The target is a PqqD family protein from a Euryarchaeota archaeon. Its binding site spans helices, strands and loops, and combines a patch of hydrophobic side chains with many acidic ones.

Target sequence: MILESLPTRNDVDWTFTDDGNVIIFQEKHLGRFERIIAELFRAPKIVRRTLDEMNSELWMLMDGENSLLEIISAMDDRFAESIAPVSERVAKSISLFVEQGLVAIIFDQEEVIWNTQPKED

The starting design was a helical minibinder of 88 residues: SDEERRRRLLEEAVRKLKKVIDLIGELAARRGADDRATAIVARRAGKLLGAVKKVANDPKPSIDMLMYIVFMLELLARQIERILRADQ

Modelled complex:
């Protein structure tokens, strides 16, 4: 992962808990059979993901203006004494966010043409 | 009440913005007016100042947007504090 890259939240539905942590709402990736079963039993199609304190701060830092180096520095300053090595855990969390379609890796702030802020409702 | 919560969040945003401005002044005094890191954090502060002015003029600003602004101001303050500590 390139230190000058800009990990950036995608235009997904998210909000804050009362305590200031992040909640992300994402549609389940269901196969045809699983979708039929979910409809039959009225199972929810949207997953709530409440982020812990560390991942909430990471989420907020991914605004399209912070490089990976800046993100690691901010996370290390806040969490290094609790969780080490911070750089590896940050990289792993970002990779998971990218795999889940929640984060894009860009290289220029002007590539962000979408809303990265919480959605108004 | 939601109205009281909006008021408290806006007051906090203003307090954190003042702190950010003071920190930028300290950074500029130590590193000089042409410093790149100072210019970057000043630009970021300018964007957040605009956001604070917008929600201050909104009769019913989003609680999520207020929380977002407060959070982003705190992150910026921490960024400037890291730079100042690194100069020690």
């Amino acid at each position: 992962m390139i230190l000058e890259s800009l990990p950036t939240r995608n235009d997904v539905d998210w909000t804050f808990t009362d305590d200031g942590n992040v909640i992300i709402f994402q549609e389940k990736h269901l196969g045809r059979f699983e979708r039929i079963i979910a409809e039959l039993f009225r199972a929810p199609k949207i997953v709530r993901r409440t982020l812990d304190e560390m991942n909430s701060e990471l989420w907020m830092l991914m605004d399209g203006e912070n490089s990976l180096l800046e993100i690691i520095s901010a996370m290390d300053d806040r969490f290094a004494e609790s969780i080490a090595p911070v750089s590896e855990r940050v990289a792993k969390s970002i990779s998971l966010f990218v795999e889940q379609g929640l984060v894009a890796i860009i290289f220029d702030q002007e590539e962000v043409i979408w809303n990265t802020q919480p959605k108004e409702d | 009440s939601d109205e009281e919560r909006r008021r408290r969040l806006l007051e906090e945003a203003v307090r954190k913005l003042k702190k950010v401005i003071d920190l930028i002044g300290e950074l500029a005094a130590r590193r000089g007016a042409d410093d790149r890191a100072t210019a970057i954090v000043a630009r970021r502060a300018g964007k957040l100042l605009g956001a604070v002015k917008k929600v201050a003029n909104d009769p019913k600003p989003s609680i999520d947007m207020l929380m977002y602004i407060v959070f982003m101001l705190e992150l910026l303050a921490r960024q400037i504090e890291r730079i100042l500590r690194a100069d020690q």

Each mutant was made from the best design so far, called the template. All structures and changes in binding described here came from computation, not from experiment.

## Met67Leu

Met67, on the binder's third helix, rested against the target's Phe16. Replacing it with leucine was computed to be strongly unfavorable. Leu67 still touched Phe16, but the binder's Arg5 lost its salt bridge to the target's Asp18. The branched side chain may have shifted the fit, though the contacts hardly explain so large a penalty.

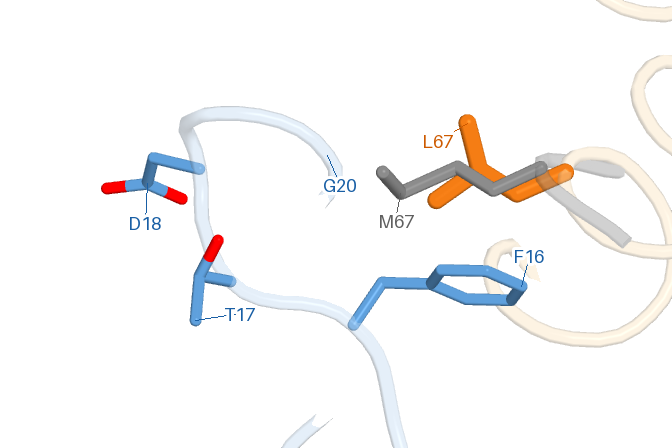
Met67Leu, with the old side chain in gray, the new one in orange, and target residues Phe16, Thr17, Asp18 and Gly20 in blue. In every panel, a dashed line is a polar contact in that particular model; the text goes by what most predictions agree on, which may be fewer bonds.

## Arg5His and Phe71Met

Arg5, on the first helix, paired with the target's Asp18, while Phe71, on the third, lay against the target's Phe16, Glu57 and Met60. The double mutation was computed to be highly unfavorable. His5 made no steady contact, and Met71 reached only Met60. Either the lost charge pair or the reduced packing could have been responsible.

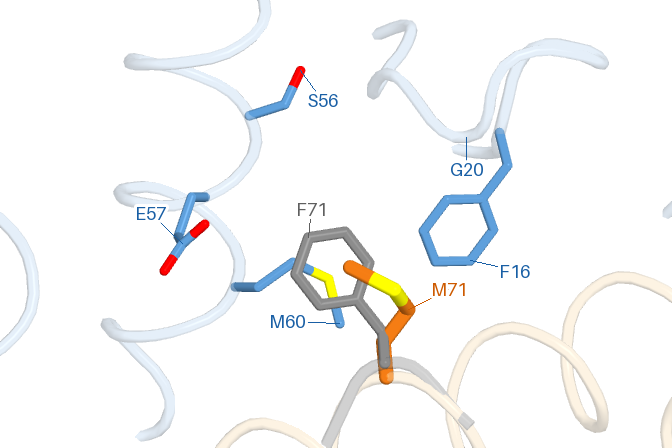
Phe71Met beside target residues Phe16, Glu57 and Met60.

## Arg44Glu

From the second helix, Arg44 hydrogen-bonded to the target's Asn66 and Glu65 backbone and formed a salt bridge with its Glu70. Reversing the charge was computed to be very unfavorable, and the binder could no longer be placed reliably. A glutamate here was probably repelled by the two target glutamates.

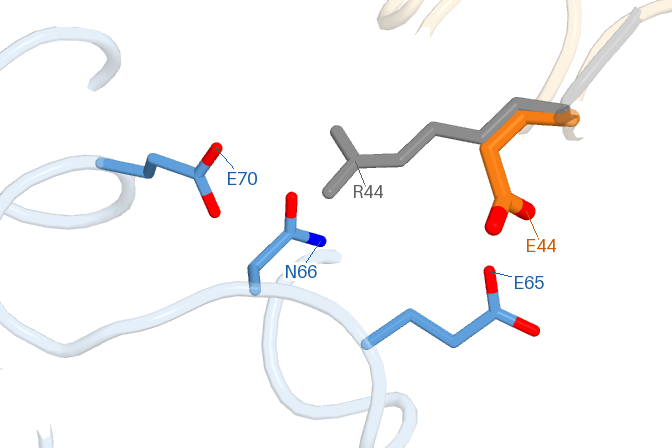
Arg44Glu laid onto the template's pose, near target residues Glu65, Asn66 and Glu70.

## Met72Lys

Met72, on the third helix, touched the target's Met60 and Asp63. Lysine in its place was computed to be favorable. Lys72 kept the Met60 contact and added a salt bridge to Asp63, although the binder's Asp64 came away from the target's Pro118. Lysine likely suited this boundary because its carbon chain can pack while its tip pairs with an acid. This mutant became the template.

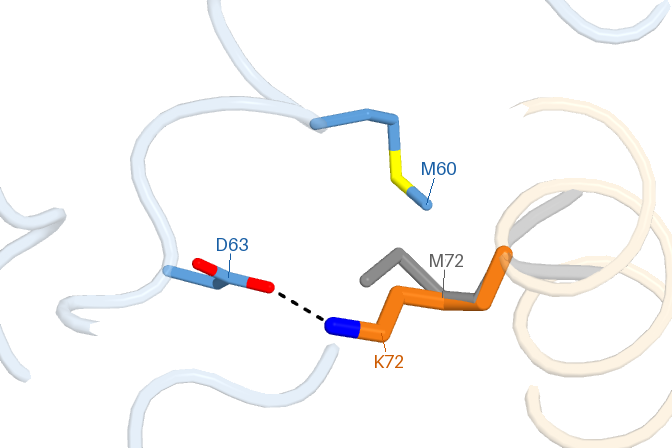
Met72Lys with target residues Met60 and Asp63.

## Asp64Lys

Near the start of the third helix, Asp64 hydrogen-bonded to the target's Thr15 and sat close to the like charge of its Asp121. The switch to lysine was computed to be about neutral. Lys64 bonded to the backbone of the target's Phe16 instead, so any relief from repulsion apparently brought little net gain. The template kept Asp64.

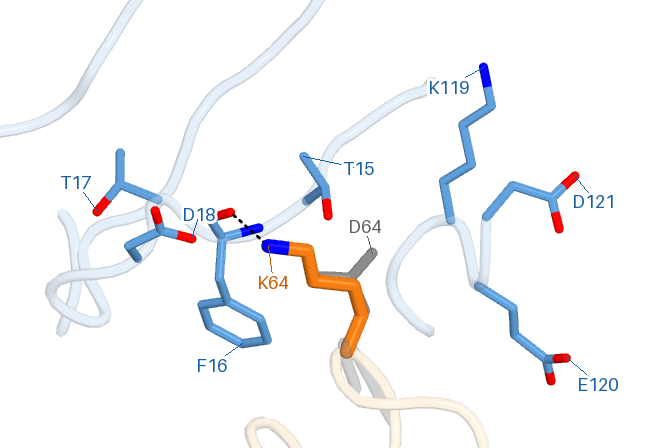
Asp64Lys among target residues including Thr15, Phe16 and Asp121.

## Phe71Met

This time Phe71, whose ring met the target's Phe16, Glu57 and Met60, was mutated alone. Predicted binding barely changed, and the mutation was not kept. Met71 again touched only Met60, so the ring seemed dispensable. That casts suspicion on Arg5His in the earlier pair, although the template had since gained Lys72, making the comparison imperfect.

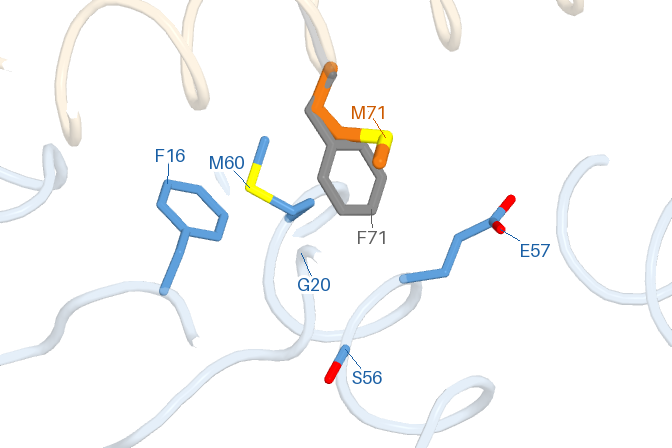
Phe71Met and target residues including Phe16, Glu57 and Met60.

## Tyr68Leu

Tyr68, on the third helix, nestled among the target's Trp14, Phe16, Met60, Gln117 and Pro118 and hydrogen-bonded to its Arg9. Leucine here was computed to be unfavorable by a wide margin. Only the Phe16 contact survived, and the binder's Arg44 also lost its bonds to the target's Glu65 and Asn66. Leucine was probably too short to fill the pocket, and it had no hydroxyl to offer Arg9.

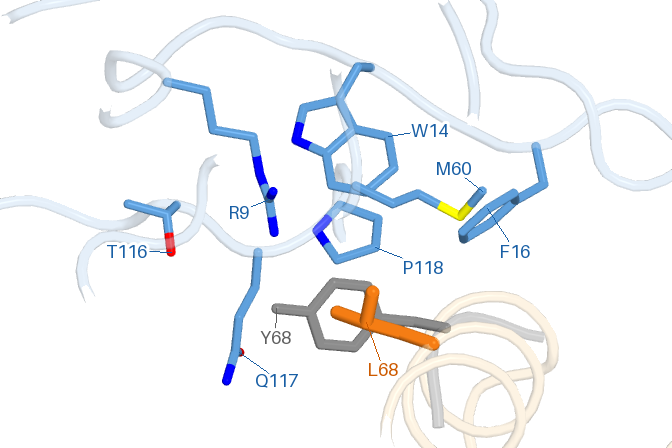
Tyr68Leu amid target residues Arg9, Trp14, Phe16, Met60, Gln117 and Pro118.

## Tyr68Glu and Arg82Tyr

This mutant changed the same pocket tyrosine along with Arg82, which lay farther along the third helix, touching the target's Ala74 and pairing with its Asp77. Together the mutations were computed to be severely unfavorable, and no dependable binding arrangement emerged. Burying a charge in a largely hydrophobic pocket and removing a salt bridge were both plausible causes, but their effects could not be separated.

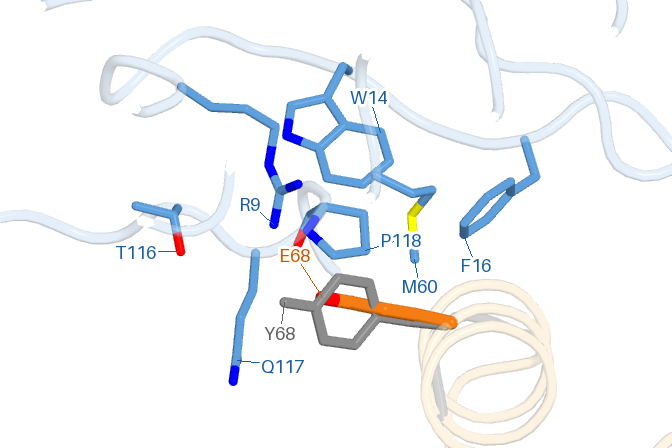
Tyr68Glu laid onto the template's pose, with target residues including Arg9, Trp14, Phe16 and Met60.

## Leu75Phe and Gln79Ile

On the third helix, Leu75 fitted against the target's Glu57, Met60 and Leu61, while Gln79 only grazed its Glu70. The pair of mutations was computed to be unfavorable. Phe75 kept Leu61 but otherwise turned to the target's Asn66 and Ala74, and Ile79 found no stable partner. The binder's Tyr68 lost touch with Met60, and its Phe71 with the target's Phe16, suggesting that the bulkier ring disturbed neighboring packing.

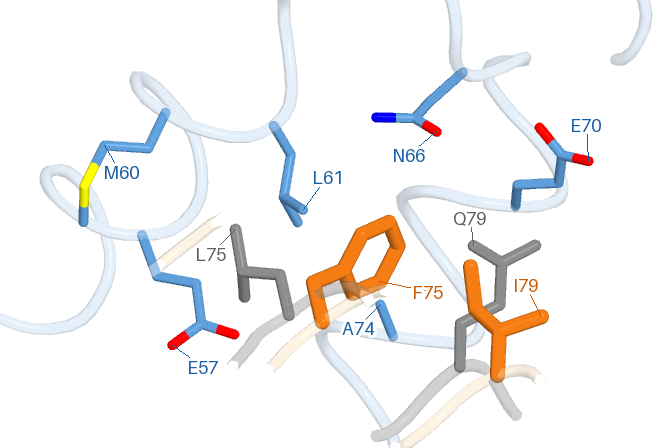
Leu75Phe and Gln79Ile with target residues Glu57, Met60, Leu61, Asn66, Glu70 and Ala74.

## Met65Ser and Gln79Asp

Met65, early in the third helix, leaned on the target's Gln117, and Gln79 lay at the edge of its Glu70. This combination was computed to be strongly unfavorable. The modelled binder had no well-defined position, leaving no new contacts to interpret. Serine may have given up useful packing, aspartate may have been repelled by Glu70, or both.

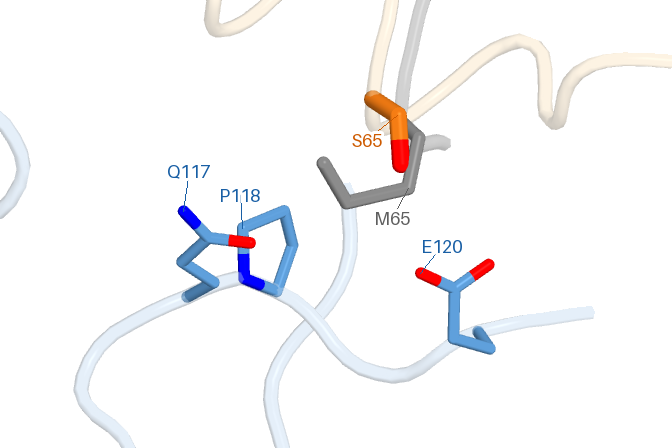
Met65Ser near target residues Gln117, Pro118 and Glu120.

## Ala51Met and Asp64Pro

Ala51, on the second helix, had no lasting contact with the target, whereas Asp64 bonded to the target's Thr15 and sat near its Asp121. Changing both was computed to be favorable. Met51 just brushed the target's Gln117, and Pro64 settled against its Pro118 and Asp121. Proline removed a like charge and often suits the first turn of a helix, which may have helped, but neither mutation was tested alone. Both joined Lys72 in the template.

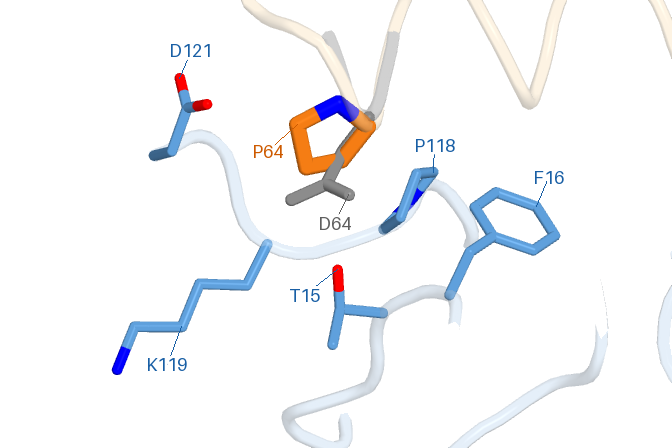
Asp64Pro beside target residues including Thr15, Pro118 and Asp121.

## Phe71Tyr and Leu75Lys

The binder's Phe71 and Leu75 together covered the target's Phe16, Glu57, Met60 and Leu61. Making both more polar was computed to be unfavorable. Tyr71 gained a hydrogen bond to Glu57 but left Phe16, and Lys75 traded its packing for a salt bridge to the same glutamate. The new polar bonds apparently did not repay the lost hydrophobic contact.

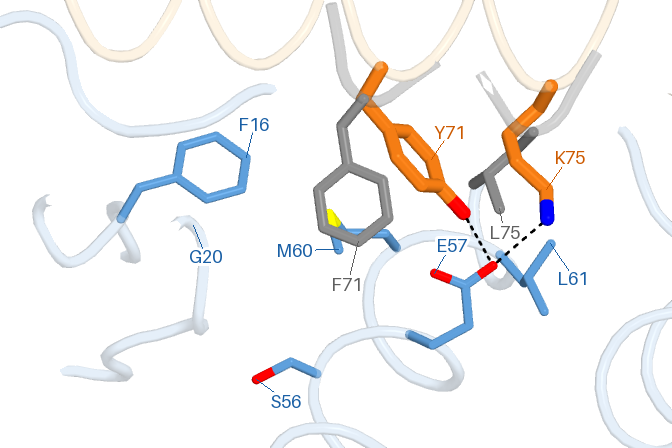
Phe71Tyr and Leu75Lys facing target residues Phe16, Glu57, Met60 and Leu61.

## Gln79Ala

Gln79 made only glancing contact with the target's Glu70. Trimming it to alanine was computed to be essentially neutral, and the template stayed as it was. Ala79 had no consistent contact, so the glutamine probably contributed little. The earlier penalties involving this position more likely came from the residues introduced there or from the accompanying mutations.

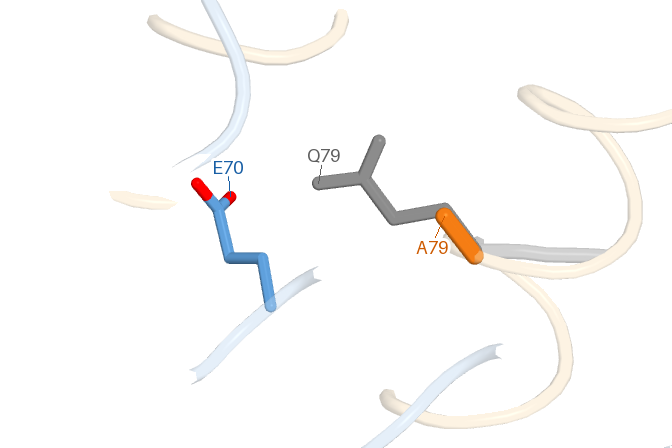
Gln79Ala next to the target's Glu70.

## Arg44Gln and Arg82Asn

Arg44 engaged the target's Glu65, Asn66 and Glu70, and Arg82 its Ala74 and Asp77. Swapping both for uncharged amides was computed to be very unfavorable. Gln44 scarcely reached Glu65, Asn82 only skimmed Asp77, and the binder's Arg85 lost its own bridge to Asp77. At least one of the two arginines seemed to be needed for its charge and reach.

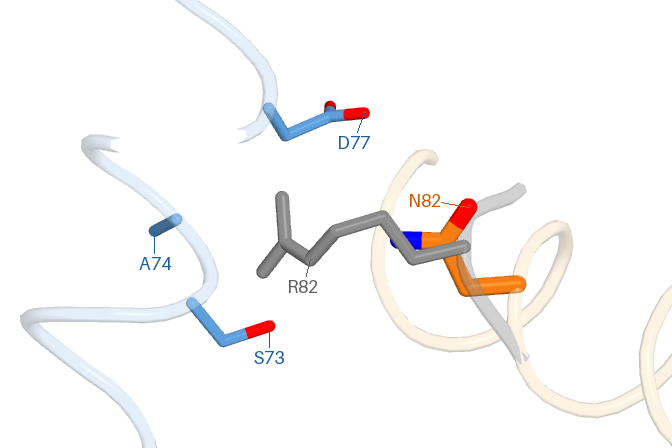
Arg82Asn with target residues Ser73, Ala74 and Asp77.

## Lys47Arg and Arg85Phe

Lys47, on the second helix, formed a salt bridge with the target's Glu65, as Arg85, late in the third, did with its Asp77. The two mutations were computed to be neutral overall and were not carried forward. Arg47 preserved its bridge, while Phe85 made no steady contact. The bridge from position 85 therefore looked expendable, unless a gain at position 47 masked its loss.

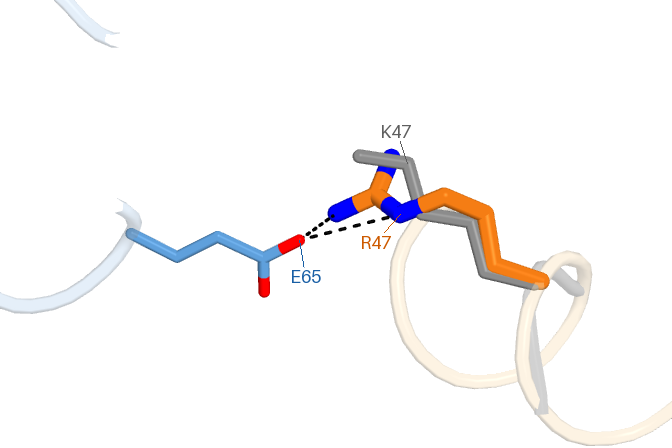
Lys47Arg beside the target's Glu65.

## Arg85Lys

Here Arg85, a partner of the target's Asp77, was changed on its own. The computed effect was negligible, so the template kept arginine. Lys85 did not hold the salt bridge, which supported the idea that this pairing mattered little, perhaps because the binder's Arg82 already engaged Asp77.

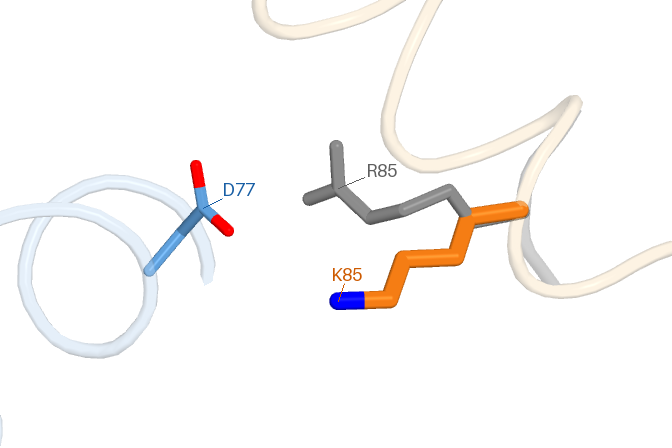
Arg85Lys near the target's Asp77.

## Ile63Lys and Arg78Thr

On the third helix, Ile63 hydrogen-bonded through its backbone to the target's Asp121. The binder's Arg78 paired with the target's Glu57 but also pressed against the target's own Arg78. Mutating both was computed to make little difference, and neither change was kept. Lys63 retained the backbone bond, which needs no particular side chain, and Thr78 lightly touched the target's Asp77. Losing an attraction and a repulsion together may have evened out.

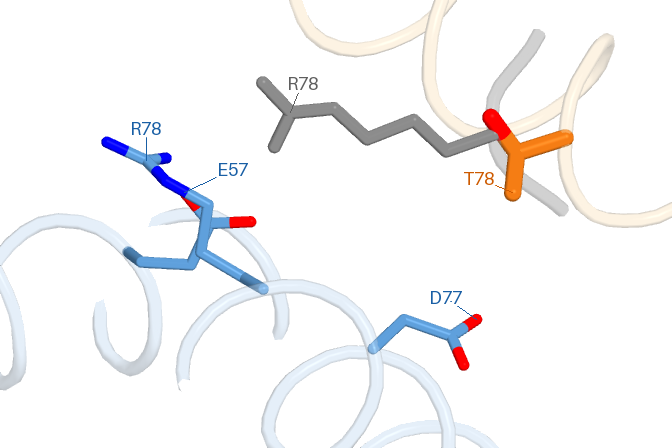
Arg78Thr with target residues Glu57, Asp77 and Arg78.

## The final design and its lessons

The best design carried Ala51Met, Asp64Pro and Met72Lys, and its binding was computed to be far more favorable than that of the starting design.

Final sequence: SDEERRRRLLEEAVRKLKKVIDLIGELAARRGADDRATAIVARRAGKLLGMVKKVANDPKPSIPMLMYIVFKLELLARQIERILRADQ

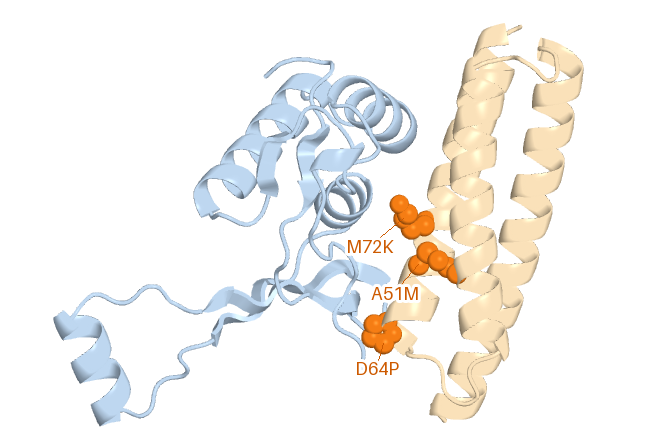
The whole final complex, with the target in pale blue, the binder in pale orange and the side chains that differ from the start as orange spheres.

The predictions favored a binder whose third helix covers the target's hydrophobic patch around Phe16 and Met60. Tyrosine at binder position 68 and methionine at 67 were each much preferred to leucine. Position 71 accepted phenylalanine or methionine once Lys72 was present. Leucine looked best at 75, although its alternatives were tried only alongside other mutations.

Around that core, the predictions favored long, positive side chains facing the target's acids: Lys72 for Asp63, Arg44 for Glu70 and the nearby loop, and probably Arg5 for Asp18 and Arg82 for Asp77. Pro64 and Met51 were favored as a pair, while binder positions 47, 63, 78 and 85 tolerated the changes tried, and 79 tolerated alanine.

On this computed evidence, the things to avoid are placing acids opposite the target's acids, shrinking the binder's Tyr68, and giving up hydrophobic packing in the core for extra polar bonds.